A threonine at the end of a helix sits amid the aromatic, aliphatic and charged side chains of this site on an acylphosphatase from unclassified Bdellovibrionales. The binder is a nanobody, and all structures and effects on binding described here are computed, not measured.

Target sequence: MQCFKFVVSGRVQGVCFRASTVRFVTKTHLNIRGYVKNVSNGDVEVLAQGDSESLDVLHGWLKKGPPLAKVLSVKVVKIDSFCNYDDFKITY

Starting nanobody: QVQLVESGGGLVQAGGSLRLSCAASGFTSNIGYMAWYRQAPGKEREWVAAIFIGSGFIKYADSVKGRFTISRDNAKNTVYLQMNSLKPEDTAVYYCYVFHDDSYWGQGTQVTVSA

Computed backbone of the complex, before any changes:
């Protein structure tokens, strides 16, 4: 189990990005825990704890996003500190 | 119009094999996730196997690992479930599932495994 932070930039707020990310993780049974939130600079932040394969799948989905999004970049930051989440949900 | 059409179900003796197919049509863009679920009489519908189309990542429920194999034909938006070493407890209606912005279900195909 690893923990990564994905910072998604582009036209990514106001396009159902957060809700769509939760639906993707939940409906596909990805073993991902953490959160998705809007950041004040216009980015979307995803903190994800999971196995390597699930994190790779999530990363690939985040590069595309929901239909109305235009993702320009996804920065990936490994989190070395303790990461212990029970679910995956929107935070504020 | 979105359709998911399962085929390949039937009656088989324990230890036998069946191959299920699910053909997806009517989707306007590439499907990213296809899966098989099953529902035995009196039980909740349970996830069985899935493939993430873009990455090729495949997952199985523990109860079917080593016995079932999911595969796909991208040209036809079709997935298959090869079921080997079948047991009576595999008896269920098997459903094709697609996640594509929303959830889509097939009509189901009956698999019956006799002792």
């Amino acid at each position: 189990m690893q923990c990564f932070k994905f910072v998604v930039s582009g036209r990514v707020q106001g396009v159902c990005f957060r809700a769509s990310t939760v639906r993707f993780v939940t409906k596909t049974h990805l073993n991902i825990r953490g959160y998705v939130k809007n950041v004040s600079n216009g980015d979307v932040e995803v903190l994800a704890q999971g196995d390597s394969e699930s994190l790779d799948v999530l990363h690939g989905w985040l590069k595309k996003g929901p239909p109305l999004a235009k993702v320009l970049s996804v920065k990936v930051v490994k989190i070395d500190s303790f990461c212990n989440y029970d679910d995956f949900k929107i935070t504020y | 119009q979105v359709q998911l059409v399962e085929s390949g179900g039937g009656l088989v003796q324990a230890g036998g094999s069946l191959r299920l197919s699910c053909a997806a049509s009517g989707f306007t863009s590439n499907i990213g996730y296809m899966a098989w679920y099953r529902q035995a009489p009196g039980k909740e519908r349970e996830w069985v196997a899935a493939i993430f189309i873009g990455s090729g990542f495949i997952k199985y429920a523990d109860s079917v690992k080593g016995r079932f194999t999911i595969s796909r034909d991208n040209a036809k938006n079709t997935v298959y479930l090869q079921m080997n070493s079948l047991k009576p407890e595999d008896t269920a209606v098997y459903y094709c599932y697609v996640f594509h912005d929303d959830s889509y279900w097939g009509q189901g195909t009956q698999v019956t495994v006799s002792a």

Numbering runs sequentially along each chain, without an antibody scheme. The binder's Y33, F52 and F99 gather around that threonine, the target's T28, while framework residues Y37, W47 and K59 meet the target's H29. Each trial makes swaps in the incumbent, the best design so far, and is compared with it.

What happens with Y97→Q and F99→N in CDR3? The pair is predicted to impair binding severely. Y97 only grazes the target's K27, but F99 lies against the target's R23, F24, K27 and T28. The variant has no reliable pose, perhaps because small polar amides cannot replace the aromatic surface.

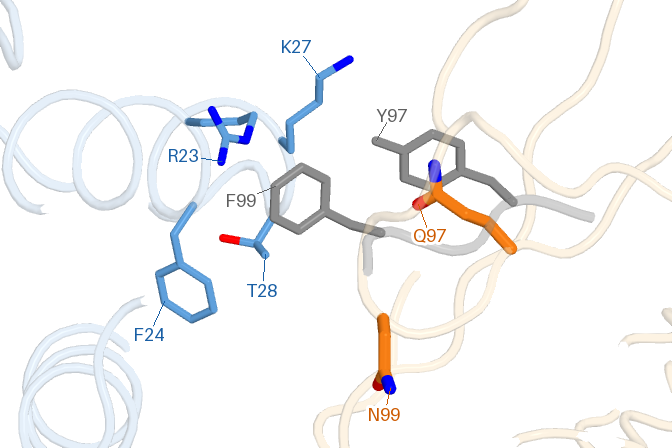
Y97→Q and F99→N near the target's R23, F24, K27 and T28, with old side chains gray, new ones orange and target residues blue. Here and below, any dashes link polar atoms that lie close in one sampled model; the text counts only contacts that most of the models share.

How do Y33→G in CDR1 and F99→W fare? The calculation strongly disfavors them. Glycine removes a side chain that rests on the target's T28 and hydrogen-bonds to its backbone, while tryptophan may crowd the space F99 fills. No dependable pose remains to tell these explanations apart.

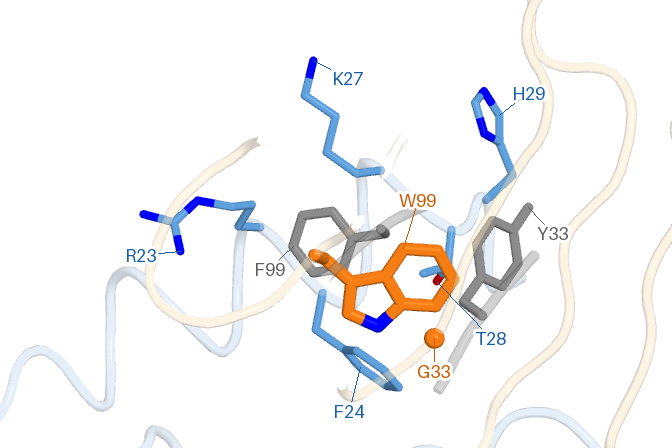
Y33→G and F99→W beside the target's R23, F24, K27, T28 and H29.

What about F52→W in CDR2 with S103→Y in CDR3? Together they are expected to hurt badly. F52 nestles among the target's F24, T28, L30 and V57, whereas S103 just brushes the target's K27. Both replacements add bulk, which might obstruct the fit, and the variant's placement is uncertain.

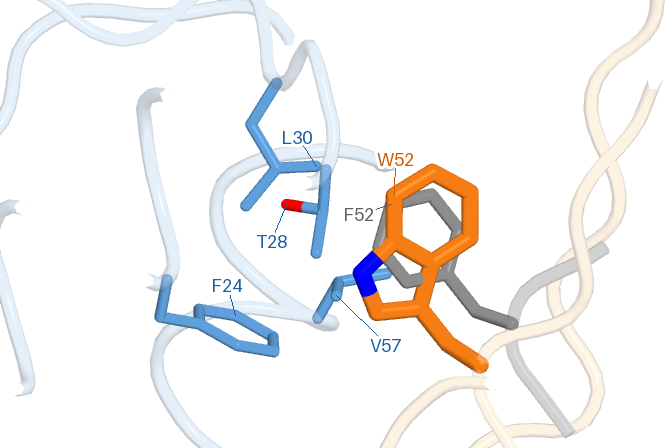
F52→W among the target's F24, T28, L30 and V57.

What follows from F57→L in CDR2 and S103→K? Predicted binding is greatly impaired. The binder's F57 covers the target's E53 and V57, and leucine offers less flat surface for that job. The new lysine could also repel the target's K27, though no convincing pose is available to check either idea.

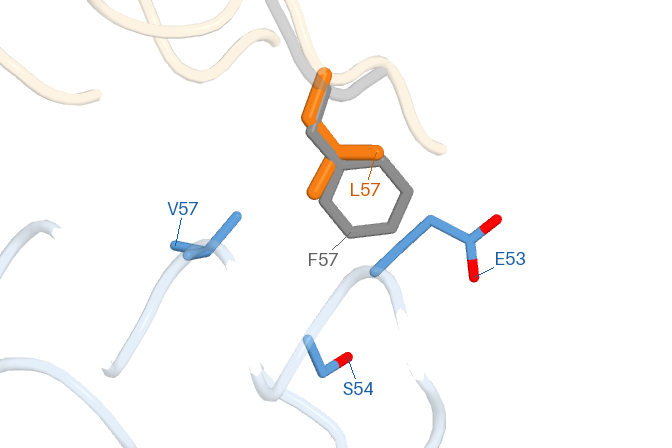
F57→L, overlaid on the incumbent's pose, by the target's E53, S54 and V57.

How does the calculation treat F57→I with Y97→W? It disfavors them heavily. A branched chain replaces the ring over the target's E53 and V57, and a larger ring arrives near the target's K27. Either shape change could explain why the binder finds no settled position.

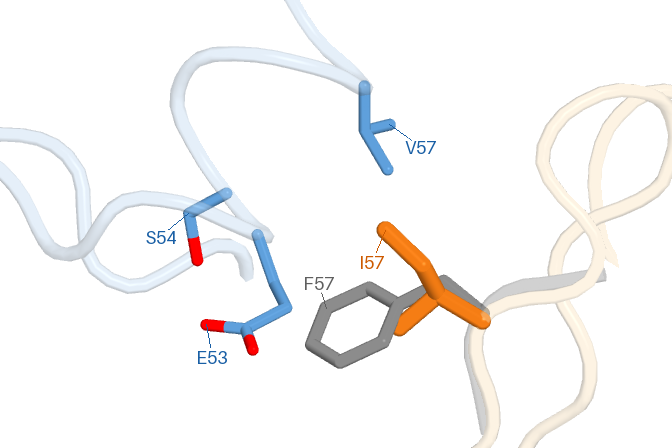
F57→I, overlaid on the incumbent's pose, by the target's E53, S54 and V57.

What is the effect of F52→D with the framework swap K59→Q? They are expected to hurt considerably. Aspartate brings charge to the largely nonpolar patch around the target's F24, L30 and V57, where shedding water would be costly. Glutamine may also miss K59's hydrogen bond to the backbone of the target's H29. The resulting pose is unreliable.

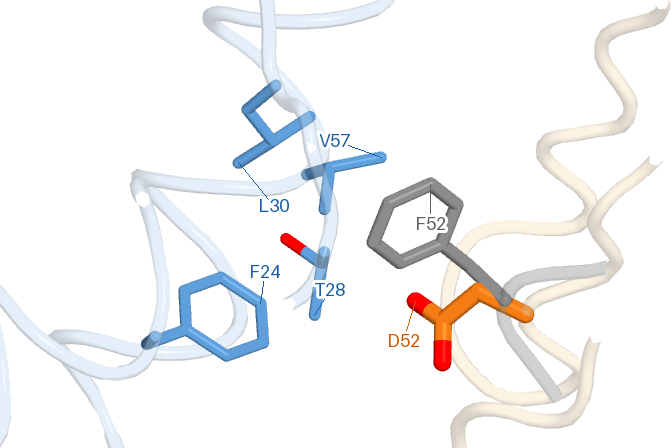
F52→D, overlaid on the incumbent's pose, among the target's F24, T28, L30 and V57.

Where do F52→Q and F57→H lead? They are predicted to impair binding sharply, leaving no trustworthy pose. Both original rings touch the target's V57, and the more polar replacements plausibly weaken that shared hydrophobic cover.

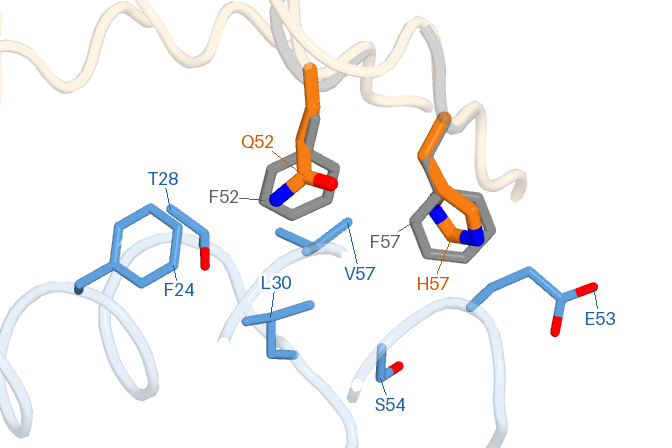
F52→Q and F57→H, overlaid on the incumbent's pose, near the target's F24, T28, L30, E53 and V57.

What does Y97→F do alone? It is disfavored by the calculation, and the pose becomes uncertain. Only a hydroxyl is removed, so that group seems to matter, although Y97's faint contact with the target's K27 does not explain why.

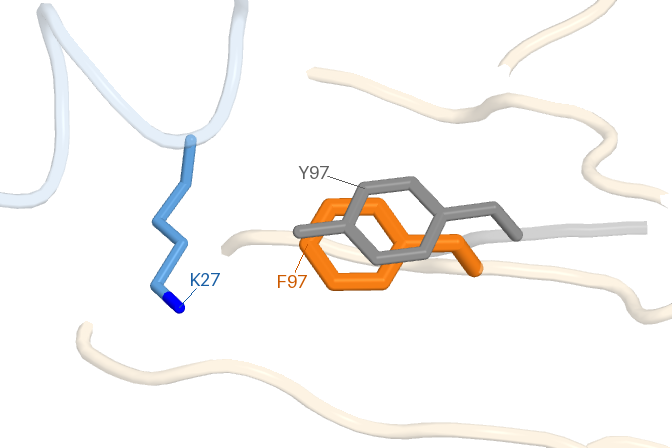
Y97→F next to the target's K27.

And S103→T alone? This swap is predicted to impair binding. Threonine sits against the target's K27, which serine hardly reaches, and the binder's Y97 gains a hydrogen bond to that residue's backbone. These contacts do not account for the loss, a reminder that more contact need not mean a better design.

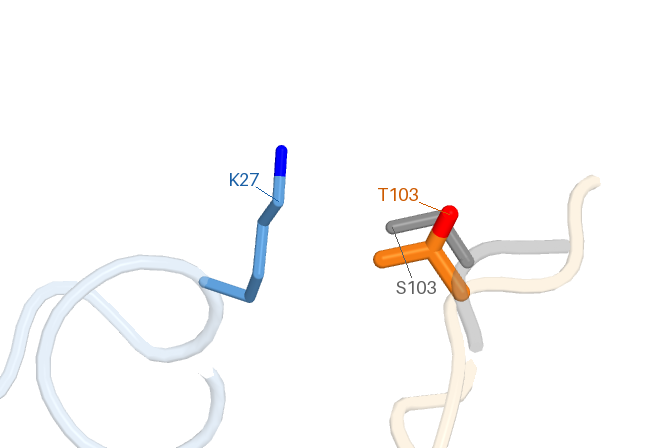
S103→T next to the target's K27.

What comes of pairing Y33→E with Y97→F? The combination is expected to hurt a great deal, and it yields no credible pose. Glutamate has neither the ring nor the hydroxyl that Y33 offers the target's T28. Since Y97→F alone costs less, the swap at 33 probably adds damage.

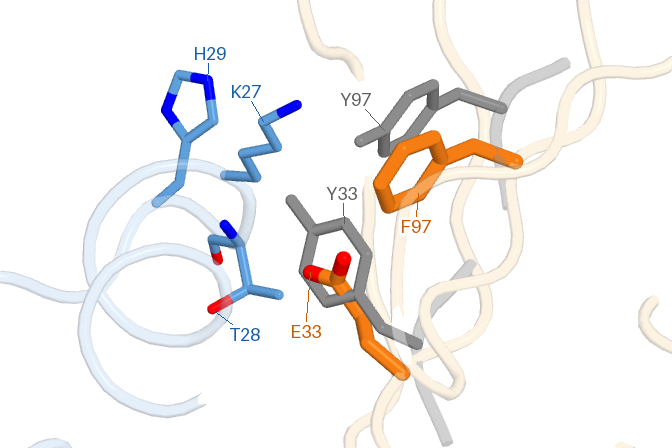
Y33→E and Y97→F near the target's K27, T28 and H29.

How does Y33→V compare, again with Y97→F? The calculation strongly disfavors this pair too, with no clear placement. Valine is nonpolar but short, and its side chain cannot hydrogen-bond to the backbone of the target's T28. Hydrophobicity alone appears insufficient here.

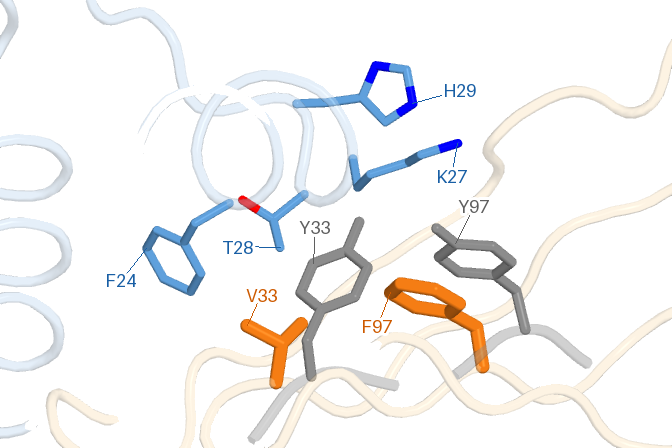
Y33→V and Y97→F near the target's F24, K27, T28 and H29.

What results from F57→Y and S103→D? They are predicted to impair binding. Tyrosine retains the ring that covers the target's E53 and V57, and aspartate might seem a match for the target's K27. Yet no firm pose emerges, and the original contacts do not explain the loss. The starting design remains the incumbent.

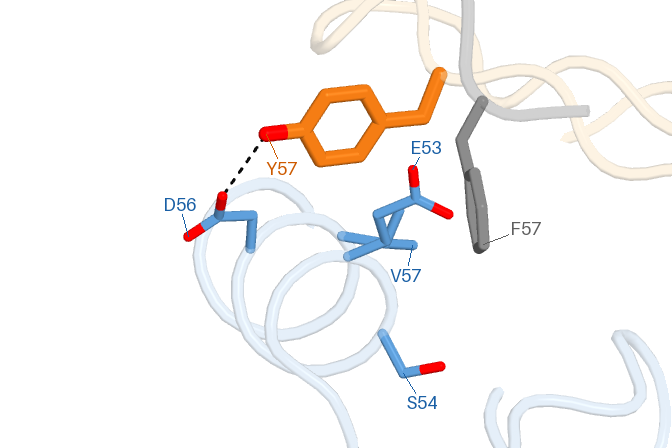
F57→Y by the target's E53, S54, D56 and V57.

What does G32→D in CDR1 bring? It is predicted to improve binding. Glycine makes no lasting contact, whereas aspartate forms a salt bridge with the target's K64. The gain likely comes from pairing opposite charges without giving up an existing interaction. D32 joins the incumbent.

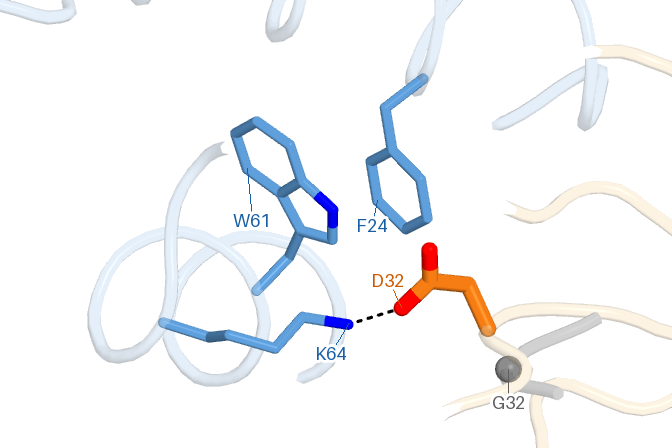
G32→D near the target's F24, W61 and K64.

What about G54→N with S55→T in CDR2? The pair is expected to help. Asparagine lightly touches the target's G60, where the binder's glycine has no stable contact. Threonine, with its extra methyl, settles against the target's V57, which serine only skims. Closer coverage of this helix may be the reason, though neither swap is tested alone. Both are carried forward.

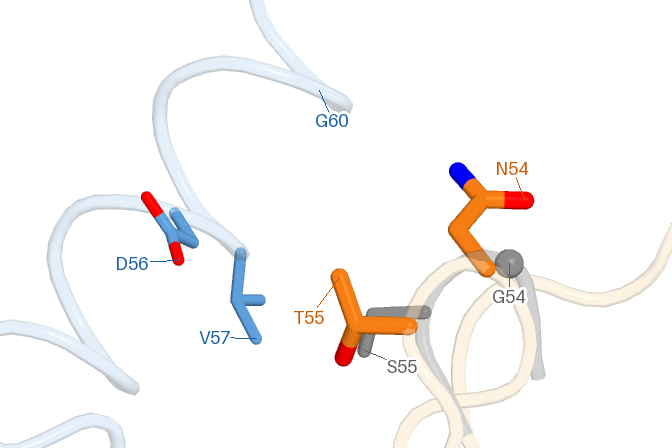
G54→N and S55→T along the target's D56, V57 and G60.

How does F57→W perform? Predicted binding is essentially unchanged. The larger ring keeps the target's E53 and V57 and also reaches the target's S54, but the binder's K59 loses its hydrogen bond to the backbone of the target's H29. Gain and loss may cancel, and F57 stays.

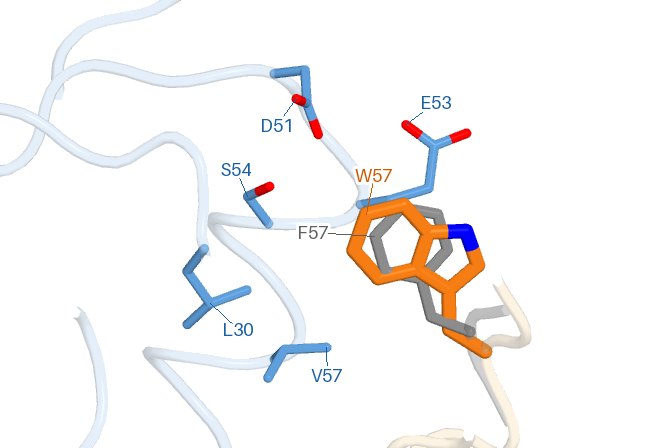
F57→W near the target's L30, E53, S54 and V57.

What happens with F52→Y and F99→Y? The calculation favors them. Y52 stays against the target's T28, L30 and V57 and, while losing the target's F24, adds a hydrogen bond to the T28 backbone. Y99 keeps its predecessor's contacts and hydrogen-bonds to the target's R23. Each hydroxyl finds a partner while its ring stays packed, which plausibly explains the joint gain. Both enter the incumbent.

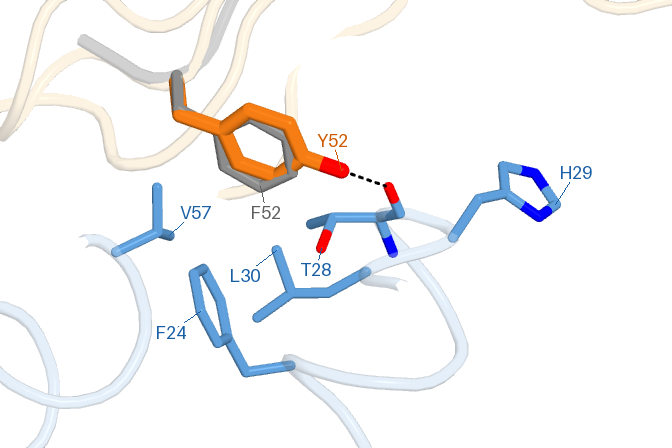
F52→Y among the target's F24, T28, H29, L30 and V57.

What do Y33→H and Y52→I do? They are expected to hurt severely, and the pose is no longer dependable. Both tyrosines lie against the target's T28 and hydrogen-bond to its backbone. Histidine is shorter and isoleucine has no polar group, so those bonds are probably lost.

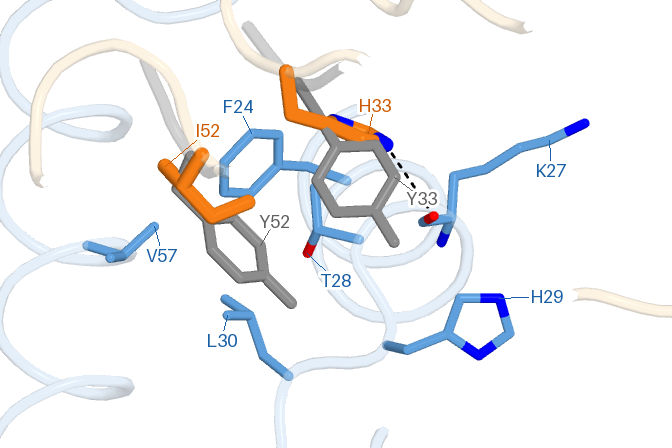
Y33→H and Y52→I around the target's F24, K27, T28, H29, L30 and V57.

What does F57→Y do by itself? It is about neutral in the calculation, so F57 is retained. Tyrosine covers the same target residues, E53 and V57, and adds no hydrogen bond. This suggests that S103→D may have caused the earlier loss, although the incumbent has changed since then.

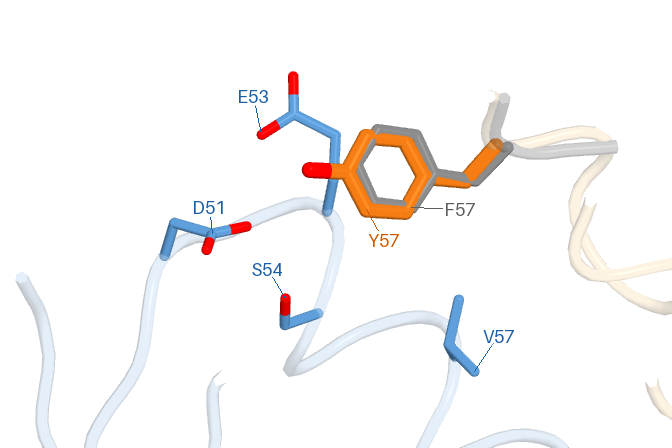
F57→Y near the target's D51, E53, S54 and V57.

The best design overall carries G32→D, F52→Y, G54→N, S55→T and F99→Y. It has a confidently modelled interface and is predicted to bind far better than the start.

Final nanobody: QVQLVESGGGLVQAGGSLRLSCAASGFTSNIDYMAWYRQAPGKEREWVAAIYINTGFIKYADSVKGRFTISRDNAKNTVYLQMNSLKPEDTAVYYCYVYHDDSYWGQGTQVTVSA

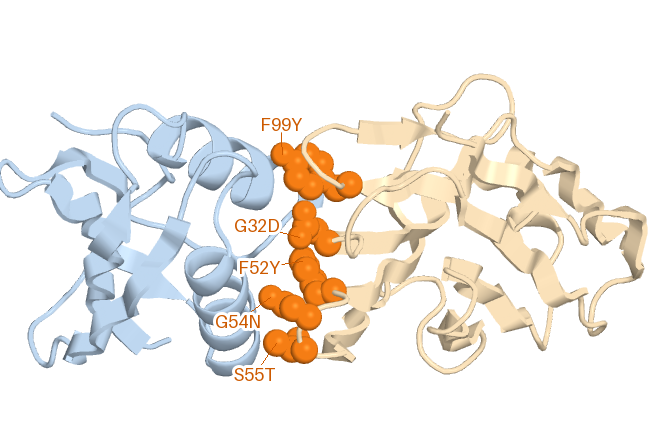
The final complex, with the target pale blue, the binder pale orange and side chains that differ from the start as orange spheres.

For this target, the predictions favor an aromatic core with polar tips. Tyrosines at binder positions 33 and 52 press on the target's T28 and hydrogen-bond to its backbone. Tyrosine at 99 spans the target's R23, F24, K27 and T28, bonding to R23. Position 97 also prefers tyrosine, which in the final model bonds to the backbone of the target's K27. Position 57 suits a large aromatic ring over the target's E53 and V57, with phenylalanine, tyrosine and tryptophan about equal.

Around that core, the calculation favors aspartate at binder position 32, paired with the target's K64 and resting on its F24. It also favors N54 and T55 together: in the final model, the asparagine bonds to the backbone of the target's V57 and the threonine contacts the target's D56 and V57. The binder's Y37 and K59 hold the target's H29 through hydrogen bonds, and the binder's D101 meets the target's P67.

The predictions argue against replacing the core rings with small, aliphatic or charged side chains, putting tryptophan at 52, 97 or 99, or changing the binder's S103. Most of those warnings rest on paired swaps, so only Y97→F and S103→T are shown to be disfavored on their own.